# A minibinder on the cell wall targeting domain of ALE-1

The surface covered by this binder consisted mostly of loops, offering aromatic and aliphatic side chains, exposed backbone groups and scattered charges. It belonged to the cell wall targeting domain of the glycylglycine endopeptidase ALE-1.

Target sequence: DYKDDDDKVKLYKTNKYGTLYKSESASFTANTDIITRLTGPFRSMPQSGVLRKGLTIKYDEVMKQDGHVWVGYNTNSGKRVYLPVRTWNESTGELGPLWGTIK

Starting binder, 87 residues: QPLTPKEQLSSFKRFVRAMSKEPKLSKDEKRKLREAYKVFEKDPELLVALNEYVSKSPEPVTFEIYLEKMVKFVANPDYYLKLLKAQ

The two are predicted to dock like this:
């Protein structure tokens, strides 16, 4: 459990039964190839594409769902894409290593 | 990271649970999603096939479009599975 849960909770909005999310605008550069998803931040969603190692995207949303921390962004074609950036243990809140760098 | 059919089904169950609580979805949309899940539960490879079919779409895939294709896919799975095998 987190003794500083108030600080982390203040940064995220929740729906009561769904995804933890917050608005955050930053750049993510992948250090490995990462499958991107359409539709929502779930590994069961159709693949949008692959963010190749070394490439950068600018995101505007961070989400915790489906065992991962995800970032969301719009492509130039108007697609909303969801990119998992690290694991997130749903039971403990523990985060895995980031699969890239932010900013 | 490719998922096995069972892993994809587990993730899909989480998606169904999340969407069942989404106030912006109609009762009809929620029912269709639940009915599709029952089909995928019996045949998880059908979910994998649906996602492969949808991932090749040149158009944006909103939730509404995904649900529409899902409903068509589960209504006639043999037809769509044959289509995918024909590449």
């Amino acid at each position: 459990d987190y003794k500083d849960d108030d600080d982390k909770v203040k940064l995220y909005k929740t729906n009561k039964y769904g995804t933890l999310y917050k608005s955050e605008s930053a750049s993510f550069t992948a250090n490995t190839d990462i499958i991107t998803r359409l539709t929502g931040p779930f590994r069961s969603m159709p693949q949008s594409g692959v963010l190749r190692k070394g490439l950068t995207i600018k995101y505007d949303e961070v989400m915790k769902q489906d065992g991962h921390v995800w970032v969301g962004y719009n492509t130039n074609s108007g697609k909303r894409v969801y990119l998992p950036v690290r694991t997130w243990n749903e039971s403990t809140g523990e985060l895995g290593p980031l699969w890239g760098t932010i900013k | 990271q490719p998922l096995t059919p069972k892993e994809q089904l587990s993730s899909f169950k989480r998606f169904v649970r999340a969407m069942s609580k989404e106030p912006k979805l109609s009762k009809d949309e929620k029912r269709k999603l639940r009915e599709a899940y029952k089909v995928f539960e019996k045949d998880p490879e059908l979910l994998v096939a649906l996602n492969e079919y949808v991932s090749k779409s040149p158009e944006p895939v909103t939730f509404e479009i995904y649900l529409e294709k899902m409903v068509k896919f589960v209504a006639n799975p043999d037809y769509y599975l044959k289509l995918l095998k024909a590449q």

At the start, the binder's helix 1 lay along the target loop from Phe42 to Met45, helix 3 met target Pro46 and Gln47, and helix 4 reached target Thr39, Met45 and Pro46. A script chose the swaps, and each mutant was compared with the reference, the best design up to that point. All structures and outcomes here were computed, and none was tested by experiment.

## p.Glu22Ala

The swap p.Glu22Ala, in the loop after helix 1, came out far ahead in the prediction. Glutamate had made no stable contact, whereas alanine rested against target Tyr17. The binder shifted, bringing its Met19, Lys24 and Leu25 onto target Phe42, Lys16 and Tyr17, respectively, while giving up some hydrogen bonds to target Ser44 and Asp66. A small, uncharged side chain probably let the loop settle against the aromatic ring. This mutant became the reference.

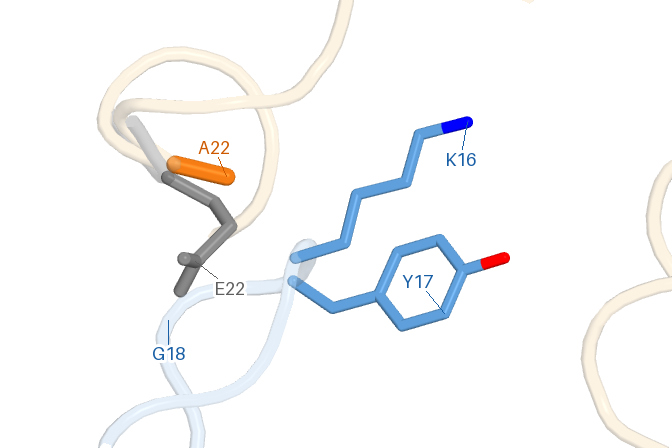
The p.Glu22Ala site near target Lys16, Tyr17 and Gly18, with the old binder laid onto the new pose, the old side chain gray, the new one orange and target residues blue. Here and below, any dashes link polar atoms that lie close in one sampled model; the description keeps to bonds found in a majority of the models.

## p.Met19Arg, p.Lys24Phe and p.Tyr66Lys

Together, p.Met19Arg, p.Lys24Phe and p.Tyr66Lys were predicted to be strongly deleterious. In the reference, binder Met19 had touched target Tyr17 and Phe42, binder Lys24 target Lys16, and binder Tyr66 target Thr39 and Met45. The mutant could not be placed reliably and was dropped. Putting charges into largely nonpolar contacts was a plausible cause, although no single swap could be blamed.

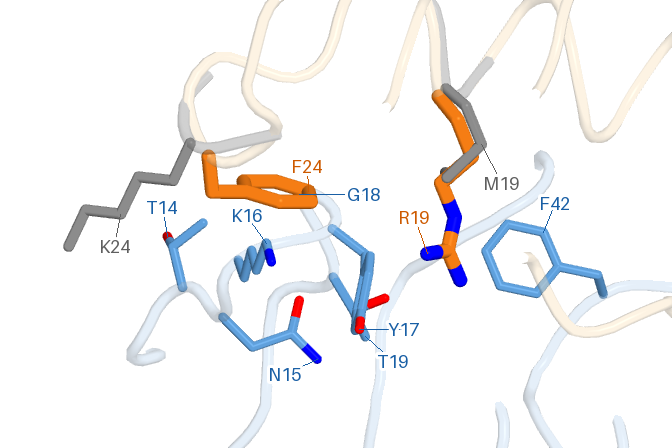
The p.Met19Arg and p.Lys24Phe swaps laid onto the earlier pose, near target Lys16, Tyr17 and Phe42.

## p.Lys24Ala and p.Val54Leu

The mutant carrying p.Lys24Ala and p.Val54Leu came out ahead in the prediction. Lysine had simply leaned on target Lys16; alanine kept that contact, added a hydrogen bond between their backbones and reached target Tyr17. On helix 3, valine had touched target Leu38 and Pro46, and leucine kept only the proline. The swaps were not separated here, and both were carried forward.

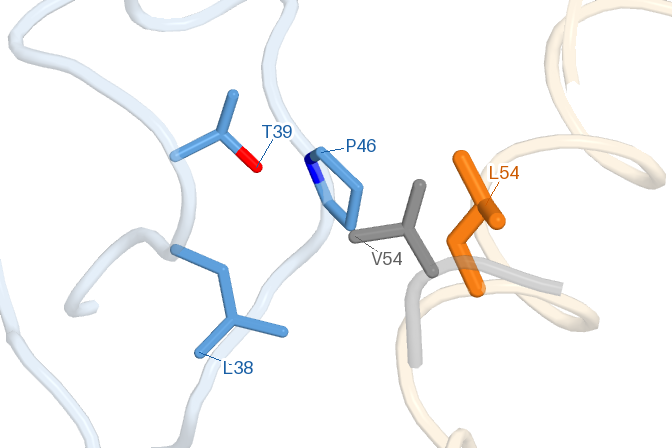
The p.Val54Leu site with target Leu38, Thr39 and Pro46.

## p.Pro2Arg

Near the binder's N terminus, p.Pro2Arg was predicted to be neutral. Either residue only grazed target Ile35, and the loss of a hydrogen bond from binder Glu64 to target Tyr17 had no evident cost. The reference stood.

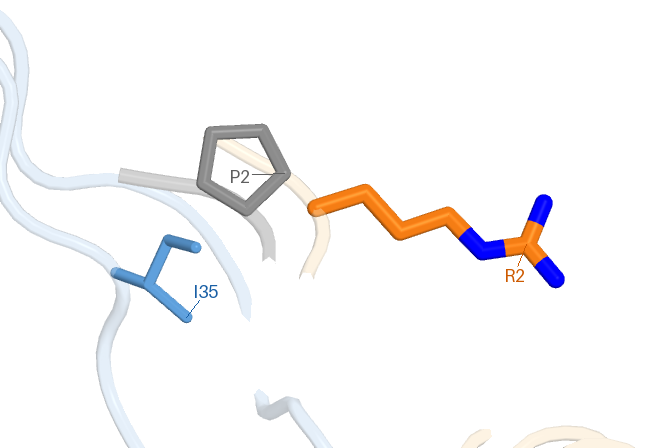
The p.Pro2Arg site beside target Ile35.

## p.Phe15Ile

On helix 1, p.Phe15Ile fell far behind in the prediction and was discarded. Isoleucine still met target Phe42 and Met45, and binder Phe63 even gained contacts with target Thr39 and Met45. The list of partners therefore did not explain the loss. A flat ring may have fitted the aromatic and sulfur-containing side chains better than a branched chain did.

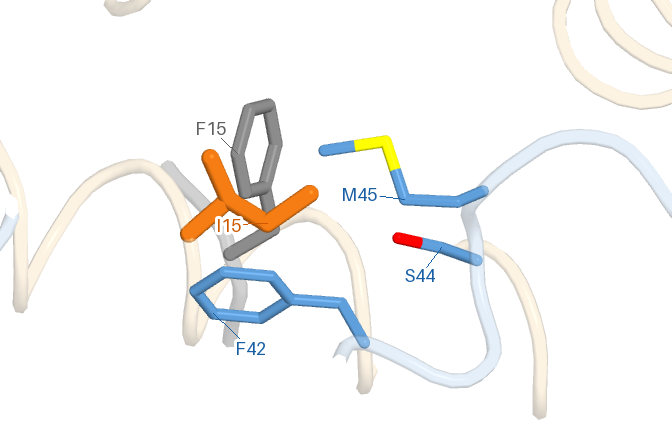
The p.Phe15Ile site facing target Phe42, Ser44 and Met45.

## p.Leu54Ile

The swap p.Leu54Ile was predicted to be deleterious, so leucine stayed. Both isomers touched target Pro46, but in the mutant binder Tyr66 lost its contact with that proline. Moving the branch closer to the backbone may have disturbed the neighboring packing.

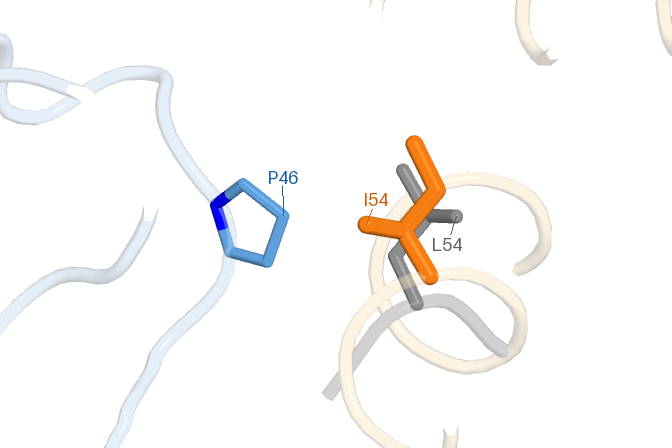
The p.Leu54Ile site against target Pro46.

## p.Gln1Ile and p.Asn51Gly

Combining p.Gln1Ile with p.Asn51Gly left the prediction about level, and neither was kept. Binder residue 1 remained at the fringe, near target Ile35. On helix 3, glycine lost asparagine's hydrogen bond to the target Ser44 backbone and most of its contact with target Pro46. Gains elsewhere, including a salt bridge from binder Arg14 to target Glu90, may have compensated.

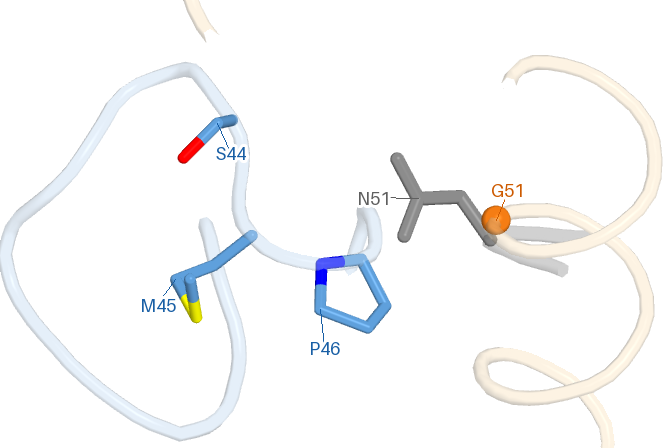
The p.Asn51Gly site with target Ser44, Met45 and Pro46.

## p.Ala22Val

The prediction was neutral for p.Ala22Val. Valine lay against target Tyr17 as alanine had, suggesting that this loop position had room for a slightly larger nonpolar group. Alanine was retained.

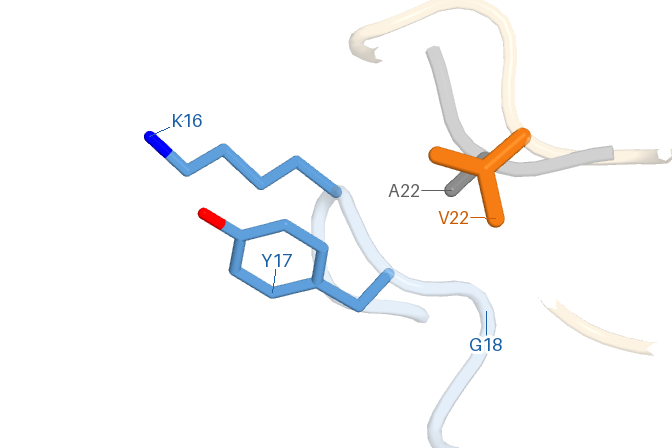
The p.Ala22Val site near target Lys16, Tyr17 and Gly18.

## p.Gln1Met

With p.Gln1Met, the mutant came out even in the prediction and was not adopted. Glutamine had brushed target Asp33 and Ile35, and methionine brushed only the latter, consistent with a terminus that contributed little.

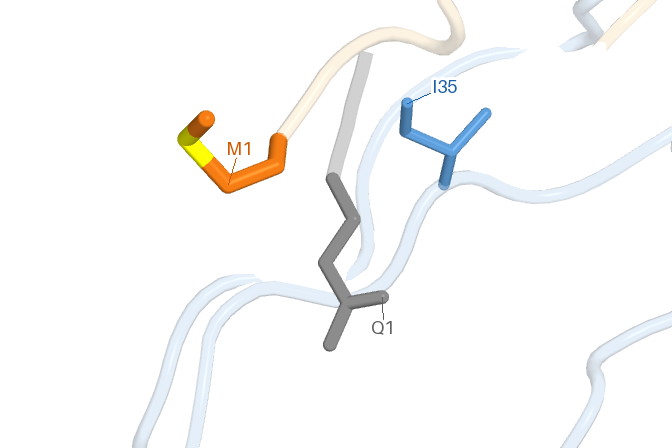
The p.Gln1Met site beside target Ile35.

## p.Phe15Val

The p.Phe15Val mutant came out behind in the prediction and was set aside. Valine still touched target Phe42 and Met45, and binder Ser11 regained hydrogen bonds to target Ser44 and Asp66. These polar gains apparently could not replace the ring's broad packing surface.

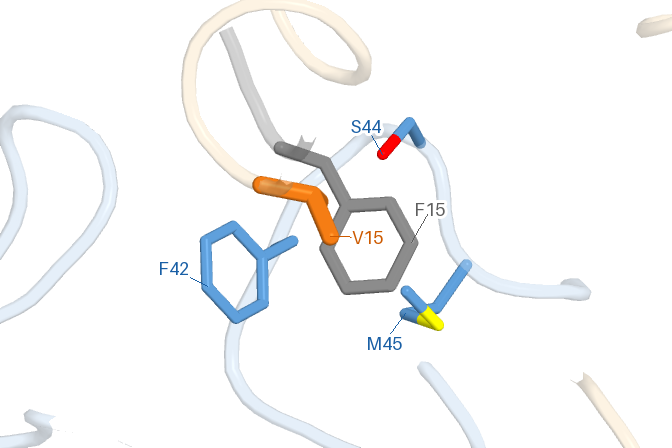
The p.Phe15Val site facing target Phe42, Ser44 and Met45.

## p.Phe15Trp

Enlarging the ring through p.Phe15Trp was predicted to be deleterious. Tryptophan met the same target residues, Phe42 and Met45, while binder Val61 gained contact with target Leu38. Aromatic character alone thus seemed insufficient, and size and shape probably mattered too. Phenylalanine remained.

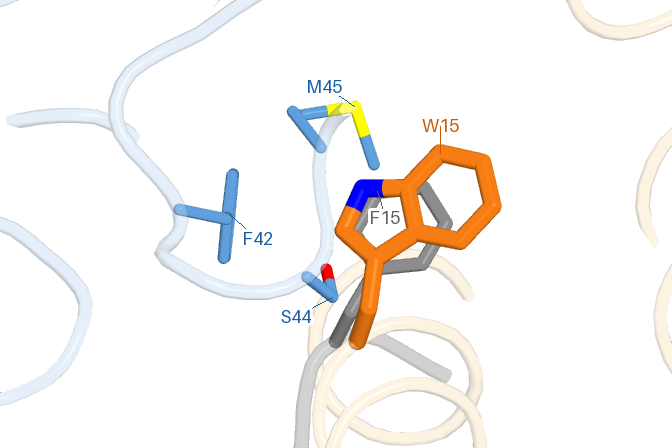
The p.Phe15Trp site with target Phe42, Ser44 and Met45.

## p.Ala22Arg, p.Pro23Phe and p.Leu67Ile

The combination of p.Ala22Arg, p.Pro23Phe and p.Leu67Ile landed far behind in the prediction and was dropped. Arginine kept alanine's contact with target Tyr17 and added target Gly18, while phenylalanine lost proline's light touch on target Lys16. Binder position 67, on helix 4, had no stable contact in either form. A bulky charge or the loss of proline's rigidity might have unsettled the loop, but the cause was not isolated.

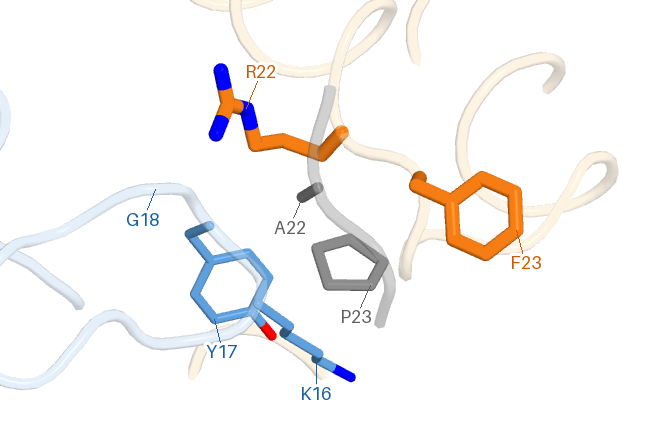
The p.Ala22Arg and p.Pro23Phe sites near target Lys16, Tyr17 and Gly18.

## p.Phe63Trp

On helix 4, p.Phe63Trp was predicted to be beneficial and entered the reference. Both rings lay against target Tyr17. Binder Ser55 gained a hydrogen bond to the target Gln47 backbone, while binder Asn51 and Glu64 lost theirs to target Ser44 and Tyr17. These mixed changes offered no clear explanation.

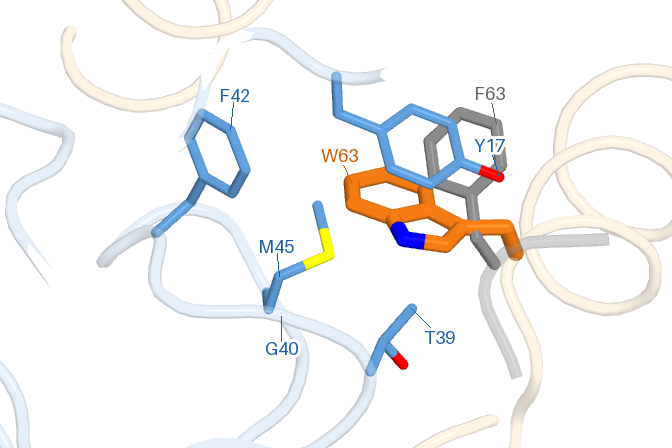
The p.Phe63Trp site among target Tyr17, Thr39, Phe42 and Met45.

## p.Gln8Arg, p.Leu25Val and p.Trp63Phe

The mutant with p.Gln8Arg, p.Leu25Val and the reversion p.Trp63Phe came out ahead in the prediction and became the reference. On helix 1, arginine skimmed target Ser44, where glutamine had held no contact. Binder positions 25 and 63 stayed on target Tyr17. Elsewhere, binder Leu3 and Ser11 engaged target Arg43, and binder Met19 left target Phe42. The gain belonged to the set and did not show that the reversion itself helped.

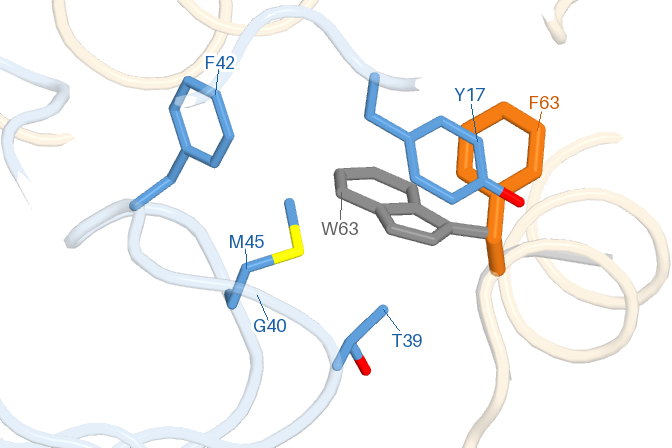
The p.Trp63Phe site among target Tyr17, Thr39, Phe42 and Met45.

## p.Gln1Glu, p.Glu64Arg and p.Tyr66His

Taken together, p.Gln1Glu, p.Glu64Arg and p.Tyr66His were predicted to be strongly deleterious, and none was kept. Binder residue 1 stayed peripheral, and arginine lost glutamate's faint contact with target Tyr17. Histidine retained tyrosine's target partners Thr39, Met45 and Pro46, adding a hydrogen bond to the threonine. Its smaller, more polar ring may have covered them less well, but the contacts did not settle the cause.

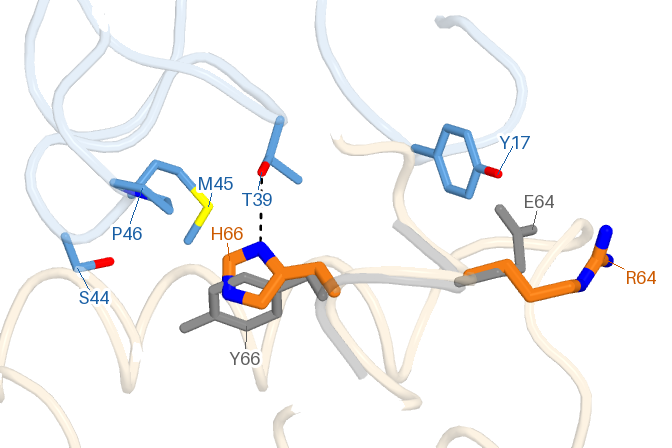
The p.Tyr66His and p.Glu64Arg sites with target Tyr17, Thr39, Met45 and Pro46.

## p.Asn51Lys

The swap p.Asn51Lys put the mutant far behind in the prediction, so asparagine stayed. Lysine preserved the hydrogen bond to the target Ser44 backbone and the contact with target Pro46, but brought a positive charge close to target Arg37. Binder Leu3 and Ser11 also let go of target Arg43. Since glycine had been tolerated here in an earlier pair of swaps, repulsion seemed likelier than a strict need for asparagine.

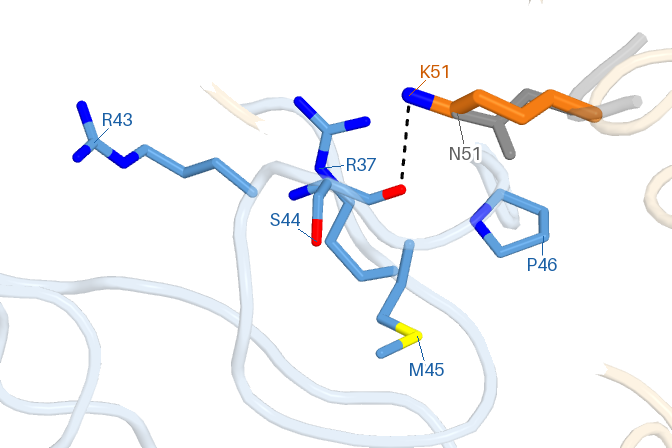
The p.Asn51Lys site near target Arg37, Arg43, Ser44 and Pro46.

## p.Ser11Trp

On helix 1, p.Ser11Trp was predicted to be neutral. Tryptophan stayed against target Arg43 and Ser44 but lacked serine's hydrogen bonds to them and to target Asp66. Its larger surface, or a salt bridge gained between binder Arg14 and target Glu90, may have balanced the losses. The reference was unchanged.

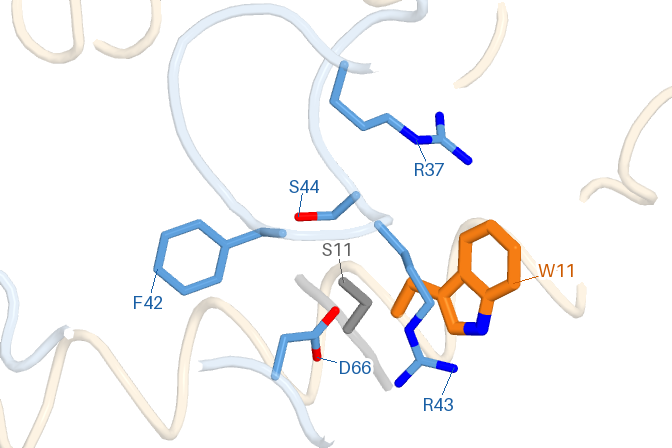
The p.Ser11Trp site with target Phe42, Arg43, Ser44 and Asp66.

## p.Ala24Gln

The loop swap p.Ala24Gln came out behind in the prediction and was not retained. Glutamine still touched target Lys16 but lost both the backbone hydrogen bond to it and the contact with target Tyr17. Lysine had behaved similarly here, suggesting that a short side chain allowed the backbones to approach.

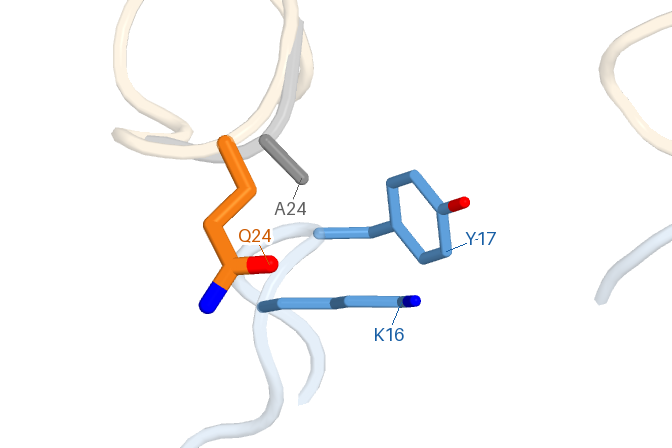
The p.Ala24Gln site beside target Lys16 and Tyr17.

## p.Phe15Ser, p.Met19Leu and p.Asn51Val

The mutant combining p.Phe15Ser, p.Met19Leu and p.Asn51Val fell far behind in the prediction and was discarded. In the reference, binder Phe15 had covered target Phe42 and Met45, binder Met19 had met target Tyr17, and binder Asn51 had engaged target Ser44 and Pro46. No trustworthy arrangement emerged for the mutant. The single swaps at position 15 made the missing ring a suspect, without clearing the other changes.

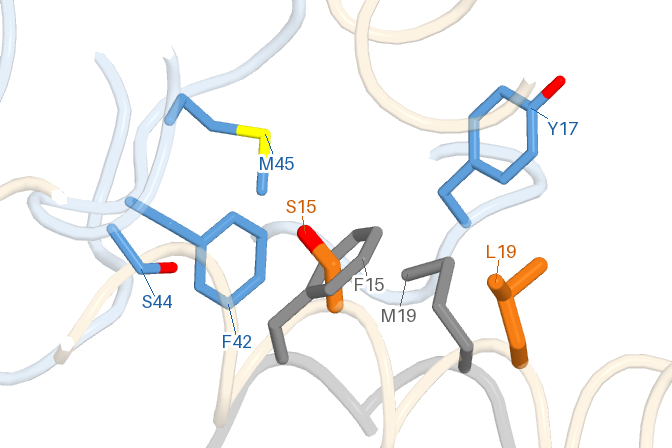
The p.Phe15Ser and p.Met19Leu swaps laid onto the earlier pose, near target Tyr17, Phe42 and Met45.

## The resulting design

The best design carried p.Gln8Arg, p.Glu22Ala, p.Lys24Ala, p.Leu25Val and p.Val54Leu. It came out far ahead of the start in the prediction, with a confidently modelled interface.

Final binder sequence: QPLTPKERLSSFKRFVRAMSKAPAVSKDEKRKLREAYKVFEKDPELLVALNEYLSKSPEPVTFEIYLEKMVKFVANPDYYLKLLKAQ

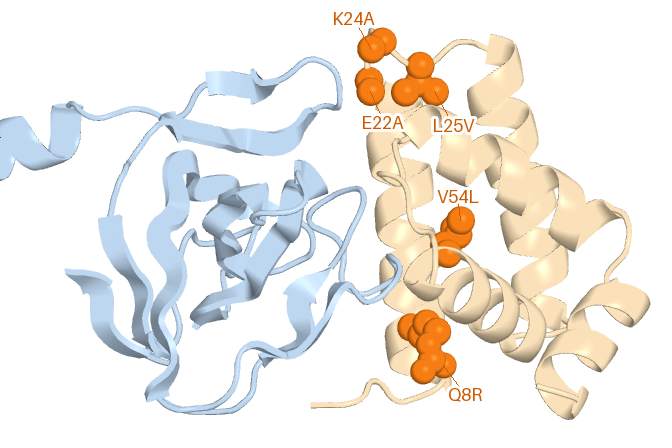
The whole final complex, with the target pale blue, the binder pale orange and side chains that differ from the start as orange spheres.

## What the predictions favored

Against target Phe42 and Met45, the predictions favored phenylalanine at binder position 15 over both branched aliphatic residues and a larger ring. Beside target Lys16 and Tyr17, they favored a loop with small nonpolar side chains: alanine or valine at binder position 22 and alanine at 24. Binder Val25 and an aromatic residue at 63 also lay against that tyrosine.

Around target Pro46, leucine was preferred to isoleucine at binder position 54. Binder Tyr66 and Met19 appeared worth keeping, although they were replaced only in combinations. Binder positions 1, 2 and 11 tolerated the single swaps tried.

The predictions argued against reshaping the ring at binder position 15, placing long or charged side chains at 22 and 24, and putting a positive charge at 51, next to target Arg37.